The target is a DUF4352 domain-containing protein from Helcococcus kunzii, and the sequence shown may cover just one domain of it.

Target sequence: MSGEYLGNRIDFNLKLKNLTRGEKGKKKTLESNQFNEFDKNEEALIFDVDYKLVKYEPEDDRPYLVSDSDFKYFKSDFSEYRSNNYLSIDNNLHAKVYEGGETTGKVGLVIPKDDNGYLVYKDSLWFKIK

Starting binder, a 123-residue nanobody: QVQLVESGGGLVQAGGSLRLSCAASGATISDLDMTWFRQAPGKEREFVAAVKSSNGSTTYLPSVKGRFTISRDNAKNTVYLQMSSLKPEDTAVYYCGGLRAVDSDSDDFESYWGQGTQVTVSS

Computed backbone of the complex, before any changes:
């Protein structure tokens, strides 16, 4: 996969695995942290990420931050869903990597029930969730 | 390999019209949610229009609703954005996107994006 971030070319491999939603997903997040909360109309979307930074040439040679905070959920009407509830999960995706580096981690999002929307990475890569 | 290629951009006077095209190869557009996004200099990419694979329903950015129409021609494997009553604030690079559904058991998910086509609306 290729993208652009703040005018810099970035090439990366992003693989989502074990994508789980609904009550099963909610159960996984509560096993990580019992204080995770959901409104009546909410469920969880949880998945594993494999990330490889293929090409990244920043001006100052800094590492690239790969983070679960780079993922958002957009509803089927293409509007962003923002829950009042914030998830905390074990082994969340959060790592600095240099070019050629790899990392893995979990991402968990609070999402609305009964909506087949989109997962969005870095405000630019859109993936339909079903 | 999936490719999306936009065309039809250019310079147009305010109040004018343009038709953007997005030709797809390597995938069948009727299997995808087809989208148009745009990005003006110094701004974030924003959603413009979409047509759903499941039922053909369309969604539009409120500021373009009634002026822009998304459509698809499955025989030509091509998606269009008909733009009319163009305004200077419509000036942007327009990107075509194709979104394939992933399920809960998928090890991968896929989305496809074109290179963009410039639209410039002069006053």
């Amino acid at each position: 996969m290729s993208g652009e971030y703040l005018g810099n070319r970035i090439d990366f491999n992003l693989k989502l695995k074990n994508l789980t939603r609904g009550e099963k997903g909610k159960k996984k997040t509560l096993e990580s942290n019992q204080f995770n909360e959901f409104d009546k109309n909410e469920e969880a979307l949880i998945f594993d990420v494999d990330y490889k930074l293929v090409k990244y040439e920043p001006e100052d040679d800094r590492p690239y931050l790969v983070s679960d905070s780079d993922f958002k959920y957009f509803k089927s009407d293409f509007s962003e869903y923002r829950s009042n509830n914030y998830l905390s999960i074990d082994n969340n995706l959060h790592a600095k990597v240099y070019e050629g580096g790899e990392t893995t981690g979990k991402v968990g999002l609070v999402i609305p029930k009964d909506d087949n929307g989109y997962l969005v990475y870095k405000d630019s890569l859109w993936f339909k969730i079903k | 390999q999936v490719q999306l290629v936009e065309s039809g951009g250019g310079l147009v006077q305010a109040g004018g019209s343009l038709r953007l095209s997005c030709a797809a190869s390597g995938a069948t557009i009727s299997d995808l949610d087809m989208t148009w996004f745009r990005q003006a200099p110094g701004k974030e990419r924003e959603f413009v229009a979409a047509v759903k694979s499941s039922n053909g329903s369309t969604t539009y950015l409120p500021s373009v609703k009634g002026r822009f129409t998304i459509s698809r021609d499955n025989a030509k494997n091509t998606v269009y954005l008909q733009m009319s009553s163009l305004k200077p604030e419509d000036t942007a690079v327009y990107y075509c996107g194709g979104l394939r559904a992933v399920d809960s058991d998928s090890d991968d998910f896929e989305s496809y994006w074109g290179q963009g086509t410039q639209v410039t609306v002069s006053s």

The site comprises target strand residues, including Lys15, Leu16, Tyr118 and Trp126 to Lys128, and loop residues such as Leu19, Phe78 and Lys130. Numbering runs sequentially along each chain, with no antibody scheme. All structures are computed, and every effect comes from comparing predicted interfaces, not from measurement. Each variant is built on the best design so far, the incumbent, and compared with it.

The first variant combines p.Ala50Trp in CDR2 with p.Val102Tyr in CDR3. The model suggests that these leave affinity about where it was. Tryptophan extends the contact with target Phe78 to Tyr118 and Trp126, while tyrosine trades target Ile129 for Leu19. The pose shifts and the binder's Lys52 and Ser53 each give up a hydrogen bond, perhaps cancelling the added packing. The starting design remains the incumbent.

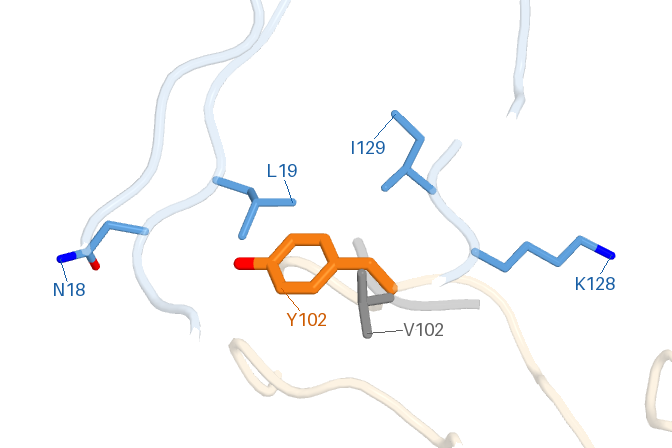
The p.Val102Tyr replacement, with the old side chain gray, the new one orange, and target Asn18, Leu19, Lys128 and Ile129 blue. The close-ups each come from a single predicted structure, whose polar contacts are dashed; only those that persist from model to model count as bonds in the text.

Next come p.Asp33Glu and p.Thr35Ser in CDR1, with p.Leu99Ile in CDR3. Predicted affinity after these replacements: greatly reduced. In the incumbent, Asp33 hydrogen-bonds to target Tyr118 and forms a salt bridge with Lys128, Thr35 rests on target Phe78, and Leu99 lies against target Tyr118 and Trp126. The variant cannot be placed reliably, so contacts cannot tell us which change is responsible.

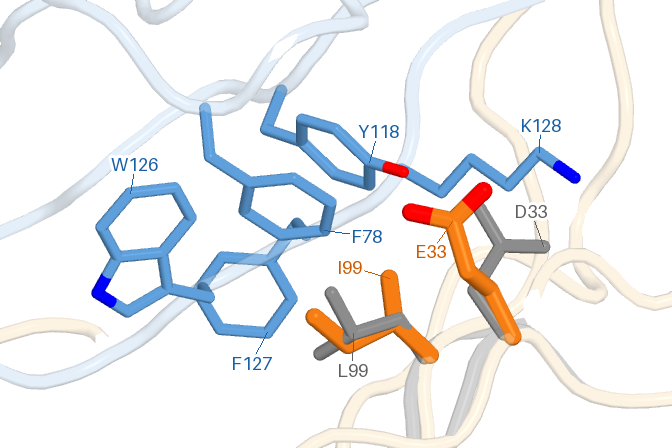
The p.Leu99Ile and p.Asp33Glu replacements laid onto the earlier pose, with target Phe78, Tyr118, Trp126 and Lys128.

After p.Leu99Ala and p.Asp103Glu, both in CDR3, the expected affinity is lower. Alanine touches target Phe127 but gives up leucine's contacts with Tyr118 and Trp126. The longer acid at 103 forms a salt bridge with target Lys130, which plausibly fails to repay the lost hydrophobic packing.

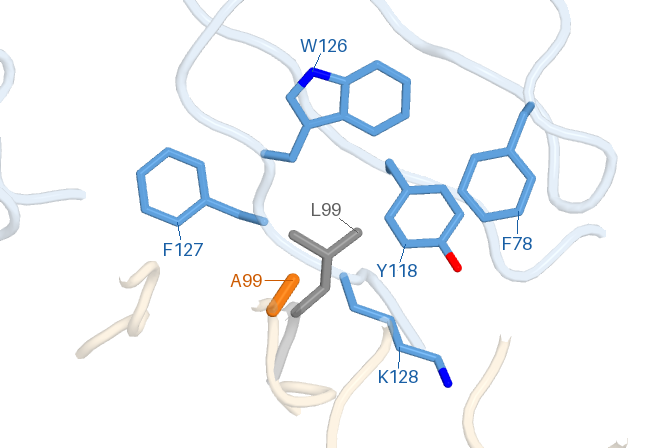
The p.Leu99Ala replacement, with target Phe78, Tyr118, Trp126 and Phe127.

With p.Leu99Met, p.Asp105Ala and p.Asp107Glu in CDR3, the model suggests lower affinity than before. Methionine keeps leucine's aromatic partners, and Ala105 loses only a marginal contact. Glu107 leaves target Lys15 for a backbone hydrogen bond with Met1. The binder's Lys52 and Ser53 also lose hydrogen bonds, so the cost may be spread across the interface.

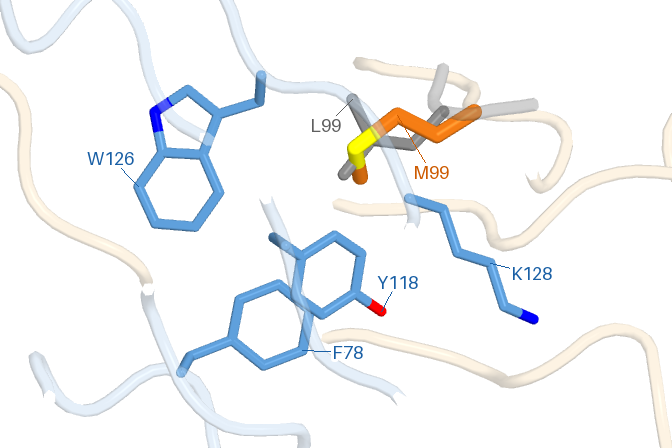
The p.Leu99Met replacement, with target Phe78, Tyr118, Trp126 and Lys128.

Now consider p.Leu99Ile with p.Glu110Arg, also in CDR3. Modelled affinity: improved. Isoleucine keeps target Tyr118 and Trp126 and adds Phe127 and Lys128, while arginine lies against target Phe127, which glutamate only grazed. The pose shifts, and CDR3 gains backbone hydrogen bonds to target Leu16 and Asn18. Isoleucine's branching near the backbone favors extended chains and may suit this spot, but the pair shares the credit, and isoleucine did not rescue the earlier variant with CDR1 changes. This becomes the incumbent.

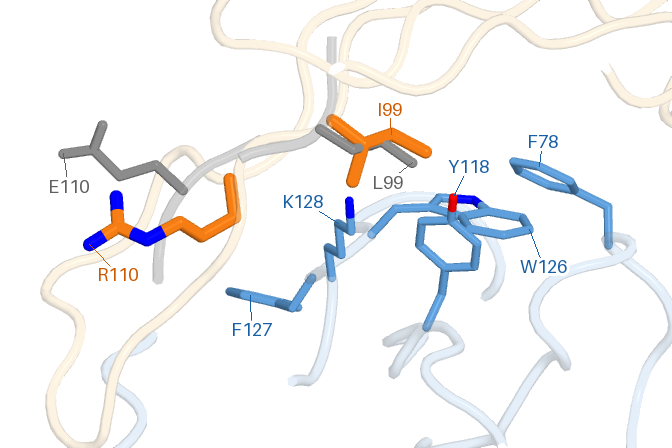
The p.Leu99Ile and p.Glu110Arg replacements, with target Tyr118, Trp126, Phe127 and Lys128.

After p.Ser54Asp in CDR2, with p.Ala101Leu and p.Ser106Asp in CDR3, the predicted affinity is higher. Leucine spans target Lys128 and Lys130, where alanine reached only the former; remember that a lysine's carbon stem offers hydrophobic surface. Asp54 brings negative charge near target Lys128, though with little contact. These gains may outweigh the loss of position 106's backbone bond to target Leu16. All three replacements pass into the new incumbent.

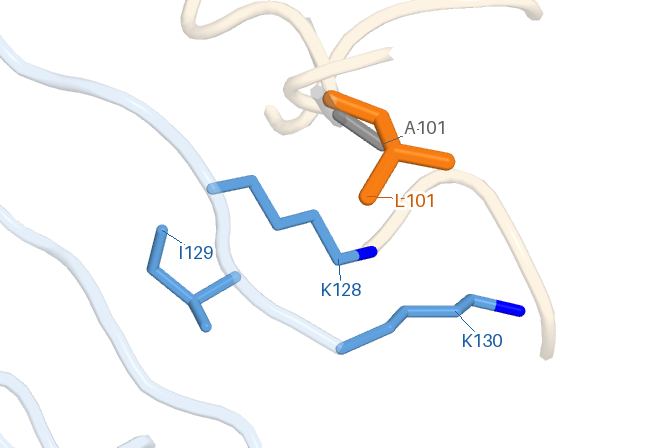
The p.Ala101Leu replacement, with target Lys128, Ile129 and Lys130.

The model suggests that p.Ala50Pro in CDR2, with p.Ile99Val and p.Ser111Arg in CDR3, leaves affinity far lower than before. In the incumbent, Ala50 and Ile99 both meet target Phe78, and Ser111 hydrogen-bonds to the target backbone at Ser124 and Trp126. No dependable pose emerges, so any explanation is conjecture: proline could distort its strand, valine could leave a gap, or arginine could crowd its neighbors.

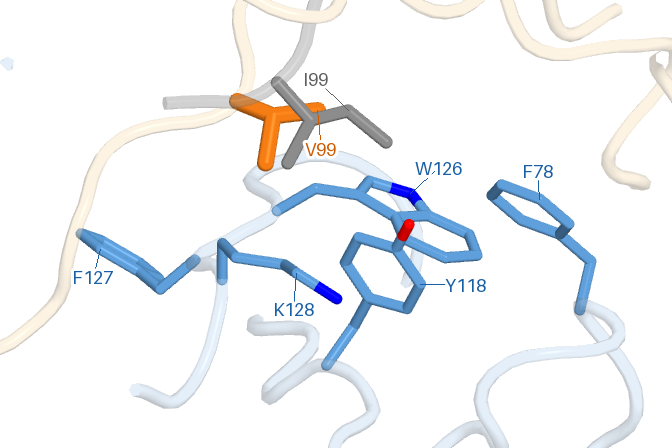
The p.Ile99Val replacement, with target Phe78, Tyr118, Trp126, Phe127 and Lys128.

Another variant joins p.Ser53Val and p.Asp54Leu in CDR2 to p.Ser111Gly. Computed affinity: sharply reduced. Positions 53 and 54 lose their light touch on target Lys128, and the negative charge goes too. Glycine retains neither serine's hydrogen bonds to the target backbone nor its packing on Trp126. That is the most visible loss, although its effect is not isolated.

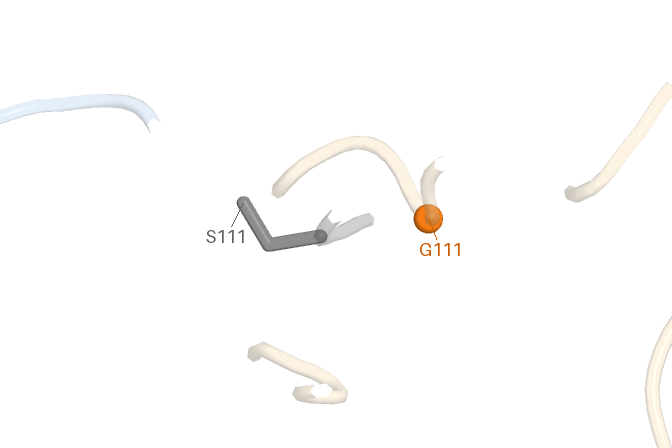
The p.Ser111Gly replacement, with the old binder laid onto the new pose and no target residue near enough to draw.

After p.Arg100Gly and p.Ser104Tyr in CDR3, the expected affinity is about the same. Position 100 hydrogen-bonds to target Lys128 from backbone to backbone, which glycine also manages. Tyrosine reaches target Leu19 where serine had no lasting contact, but without a net benefit, so the incumbent stays.

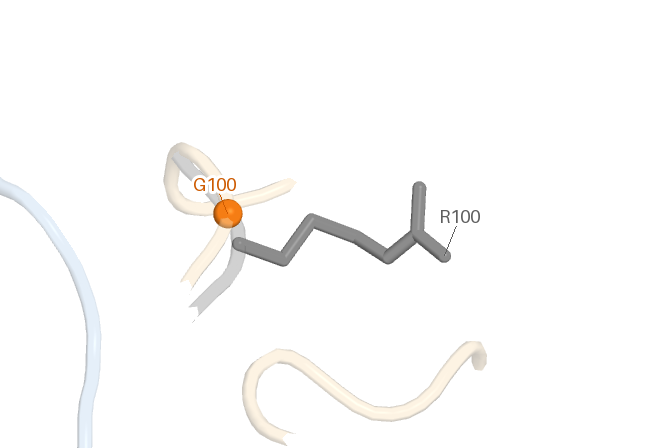
The p.Arg100Gly replacement, with no target residue near enough to draw.

Pairing p.Arg100Gly with p.Asp107Ser, the model suggests, leaves affinity roughly where it was. The backbone bond at 100 survives again, and Ser107 merely brushes target Lys15, against which aspartate packed. Together, the last two variants imply that the arginine side chain contributes little.

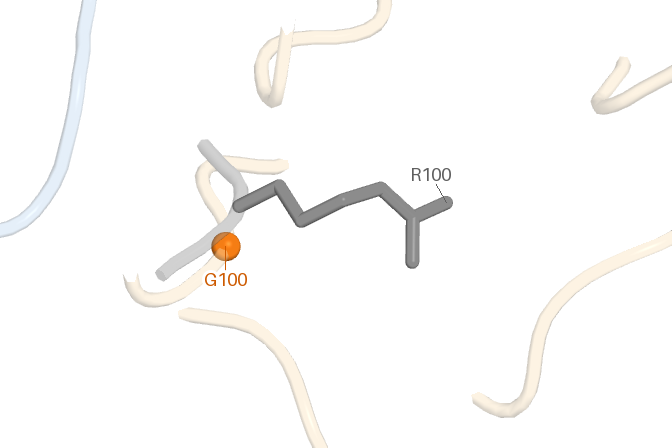
The p.Arg100Gly replacement in the variant carrying p.Asp107Ser, with no target residue within drawing range.

Take next p.Ala50Ser, p.Leu101Lys and, also in CDR3, p.Asp108Gln. Predicted affinity: greatly reduced. Serine still meets target Phe78, and position 108 stays marginal. Lys101, however, loses leucine's contact with target Lys128 and sets a positive charge beside target Lys130. Repulsion is a likely cause, though a polar group against the phenylalanine ring may add to the cost.

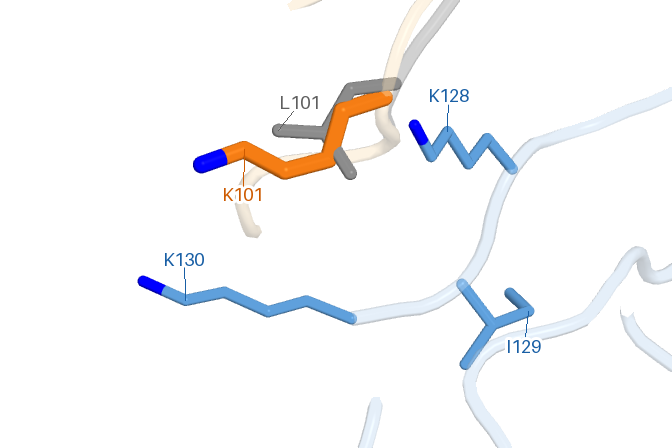
The p.Leu101Lys replacement, with target Lys128, Ile129 and Lys130.

After p.Ile99Leu, p.Phe109Trp and p.Arg110Lys in CDR3, the modelled affinity is much lower. Returning to leucine forfeits target Phe127 and Lys128, echoing the earlier comparison of these isomers. Tryptophan adds target Met1 and Leu125 to phenylalanine's contact with Phe127, but the binder's Trp113 loses its hydrogen bond to target Ser124. Position 110 makes little contact either way. The poorer fit at 99 or the extra bulk at 109 could be responsible.

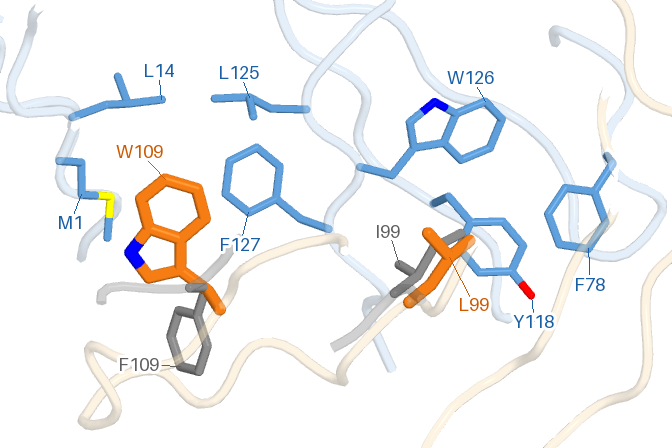
The p.Ile99Leu and p.Phe109Trp replacements, with target Met1, Phe78, Tyr118, Leu125, Trp126 and Phe127.

The model suggests that p.Lys52His in CDR2, with p.Ser104Tyr, leaves affinity essentially where it was. Histidine keeps lysine's hydrogen bond to the backbone of target Ser76, packs against that residue and bonds to target Tyr118. Tyr104 both packs on target Leu19 and bonds to its backbone. The contacts do not explain why these additions bring no gain, and the incumbent stands.

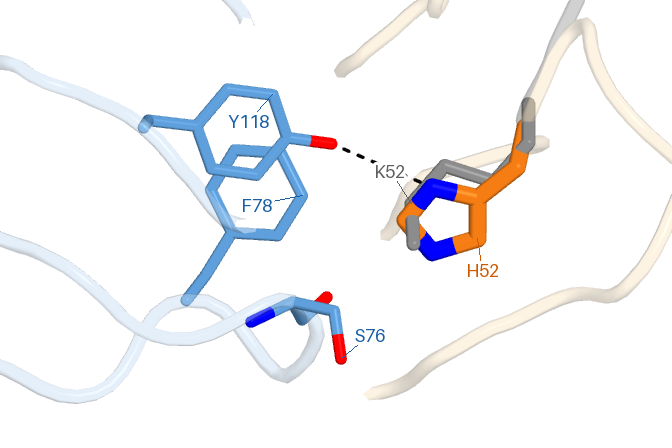
The p.Lys52His replacement, with target Ser76, Phe78 and Tyr118.

The following variant carries p.Lys52His, p.Ser104Tyr and p.Phe109Gln. Computed affinity: improved. It differs from the previous variant only at 109, so glutamine earns the credit, at least alongside the other two replacements. Phenylalanine packed on target Phe127; glutamine keeps that contact, adds Lys15 and Leu16, and hydrogen-bonds to the Leu16 backbone, as a phenyl ring cannot.

His52 behaves as before, while Tyr104 now also lies along target Leu16 and Lys17 and bonds to Lys15. The slimmer, polar side chain at 109 may let CDR3 settle against this strand. In this model, the binder's Asp54 also forms salt bridges with target Lys128 and Lys130. The variant becomes the incumbent.

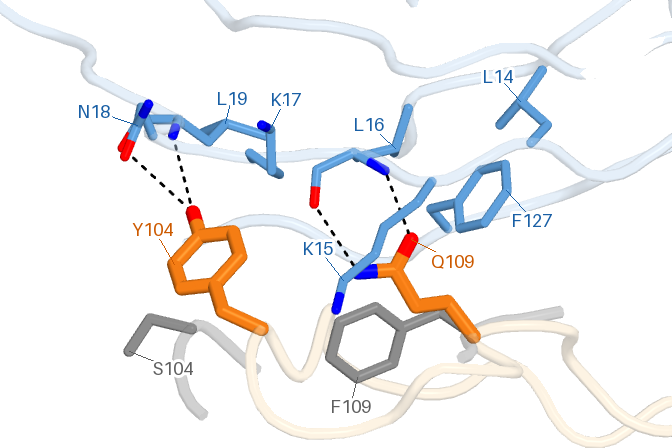
The p.Phe109Gln and p.Ser104Tyr replacements, with target Lys15, Leu16, Lys17, Leu19 and Phe127.

After p.Asp54Leu, p.Asp106Asn and p.Ser111Asn, the predicted affinity is far lower. Leu54 cannot form aspartate's salt bridges, and Asn106 loses a faint contact with target Lys15. Asn111 keeps the bond to the backbone of target Trp126 and adds packing, yet the binder's Tyr104 slips off target Leu19. Removing negative charge from beside a lysine-rich surface is a plausible cause.

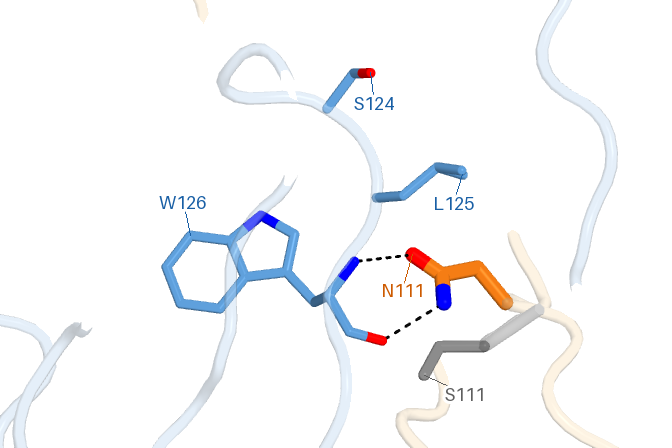
The p.Ser111Asn replacement, with target Ser124, Leu125 and Trp126.

For p.Thr59Ile in CDR2 together with p.Leu101Ile, the model suggests lower affinity than before. Ile59 keeps target Asp77 but loses Phe78, and Ile101 keeps the target lysines but loses Ile129. The binder's Asp54 also parts from target Lys128. Shape seems to matter here, since both new side chains are hydrophobic yet cover less of the site.

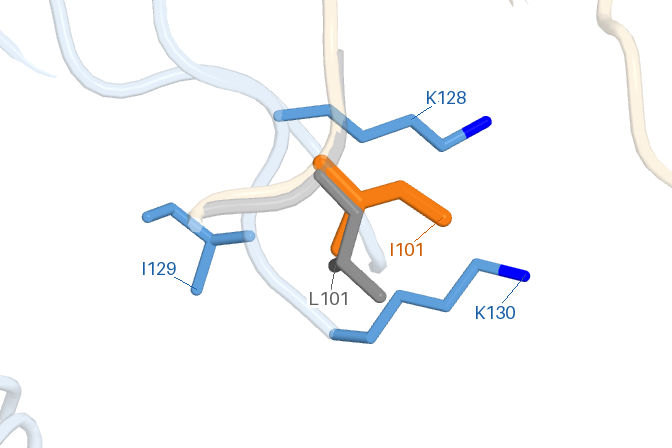
The p.Leu101Ile replacement, with target Lys128, Ile129 and Lys130.

Consider p.Thr35Leu, p.Ser53Gly and p.Tyr104Ile. Expected affinity: greatly reduced. Leucine gains packing on target Phe78, but glycine drops serine's hydrogen bond to target Lys128, and isoleucine keeps none of tyrosine's contacts from target Lys15 to Leu19. The binder's His52 also leaves target Ser76. Losses in both CDR2 and CDR3 probably account for the fall.

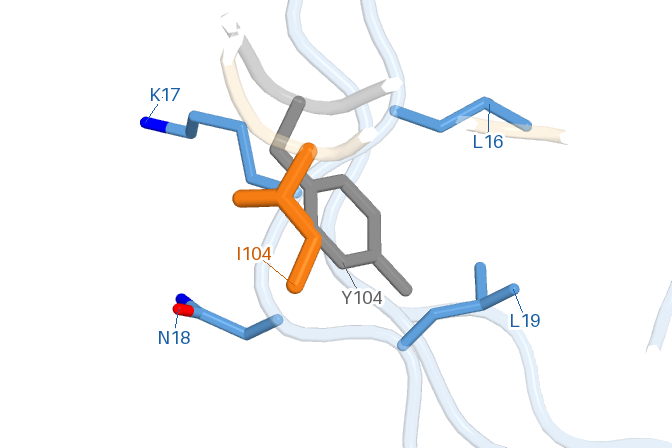
The p.Tyr104Ile replacement, with target Leu16, Lys17, Asn18 and Leu19.

The best design overall therefore carries p.Lys52His, p.Ser54Asp, p.Leu99Ile, p.Ala101Leu, p.Ser104Tyr, p.Ser106Asp, p.Phe109Gln and p.Glu110Arg. Its interface is modelled with confidence, and its predicted binding is far better than that of the starting design.

Final sequence: QVQLVESGGGLVQAGGSLRLSCAASGATISDLDMTWFRQAPGKEREFVAAVHSDNGSTTYLPSVKGRFTISRDNAKNTVYLQMSSLKPEDTAVYYCGGIRLVDYDDDDQRSYWGQGTQVTVSS

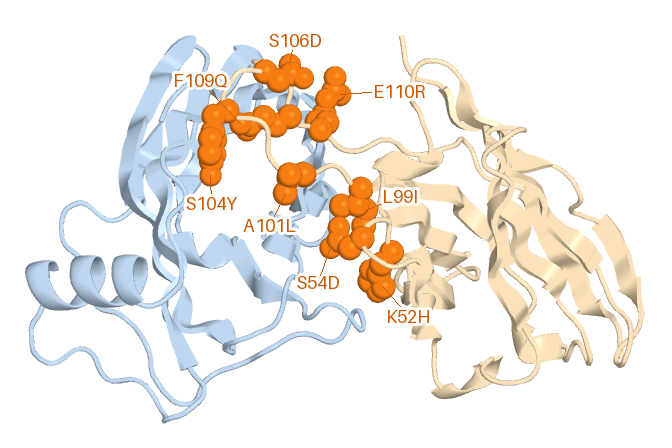
The whole final complex, with the target pale blue, the binder pale orange and the side chains that differ from the start as orange spheres.

The predictions favor a binder that covers the target's aromatic patch of Phe78, Tyr118, Trp126 and Phe127 with closely fitting hydrophobic side chains. Ile99 is central, supported by Ala50 and the framework's Phe37, Phe47 and Trp113. Alongside, the binder's backbone at 100 and 102 pairs with target Lys128, and the small, polar Ser111 bonds to the backbone of target Trp126.

Around target Lys128 and Lys130, the predictions favor leucine at binder position 101 for the carbon stems, with Asp33, Ser53 and Asp54 for the charged tips. Along target Lys15 to Leu19, they favor side chains that both pack and hydrogen-bond, namely Gln109 together with Tyr104. Glutamine's is the only gain isolated by a direct comparison, and the side chain at 100 appears dispensable.

Since the unfavorable replacements all came in groups, the cautions are inferences. The predictions argue against positive charge at 101, removing the acid at 54, shrinking or reshaping Ile99, replacing Ser111, and trading away the hydrogen-bonding side chains at 53 and 104.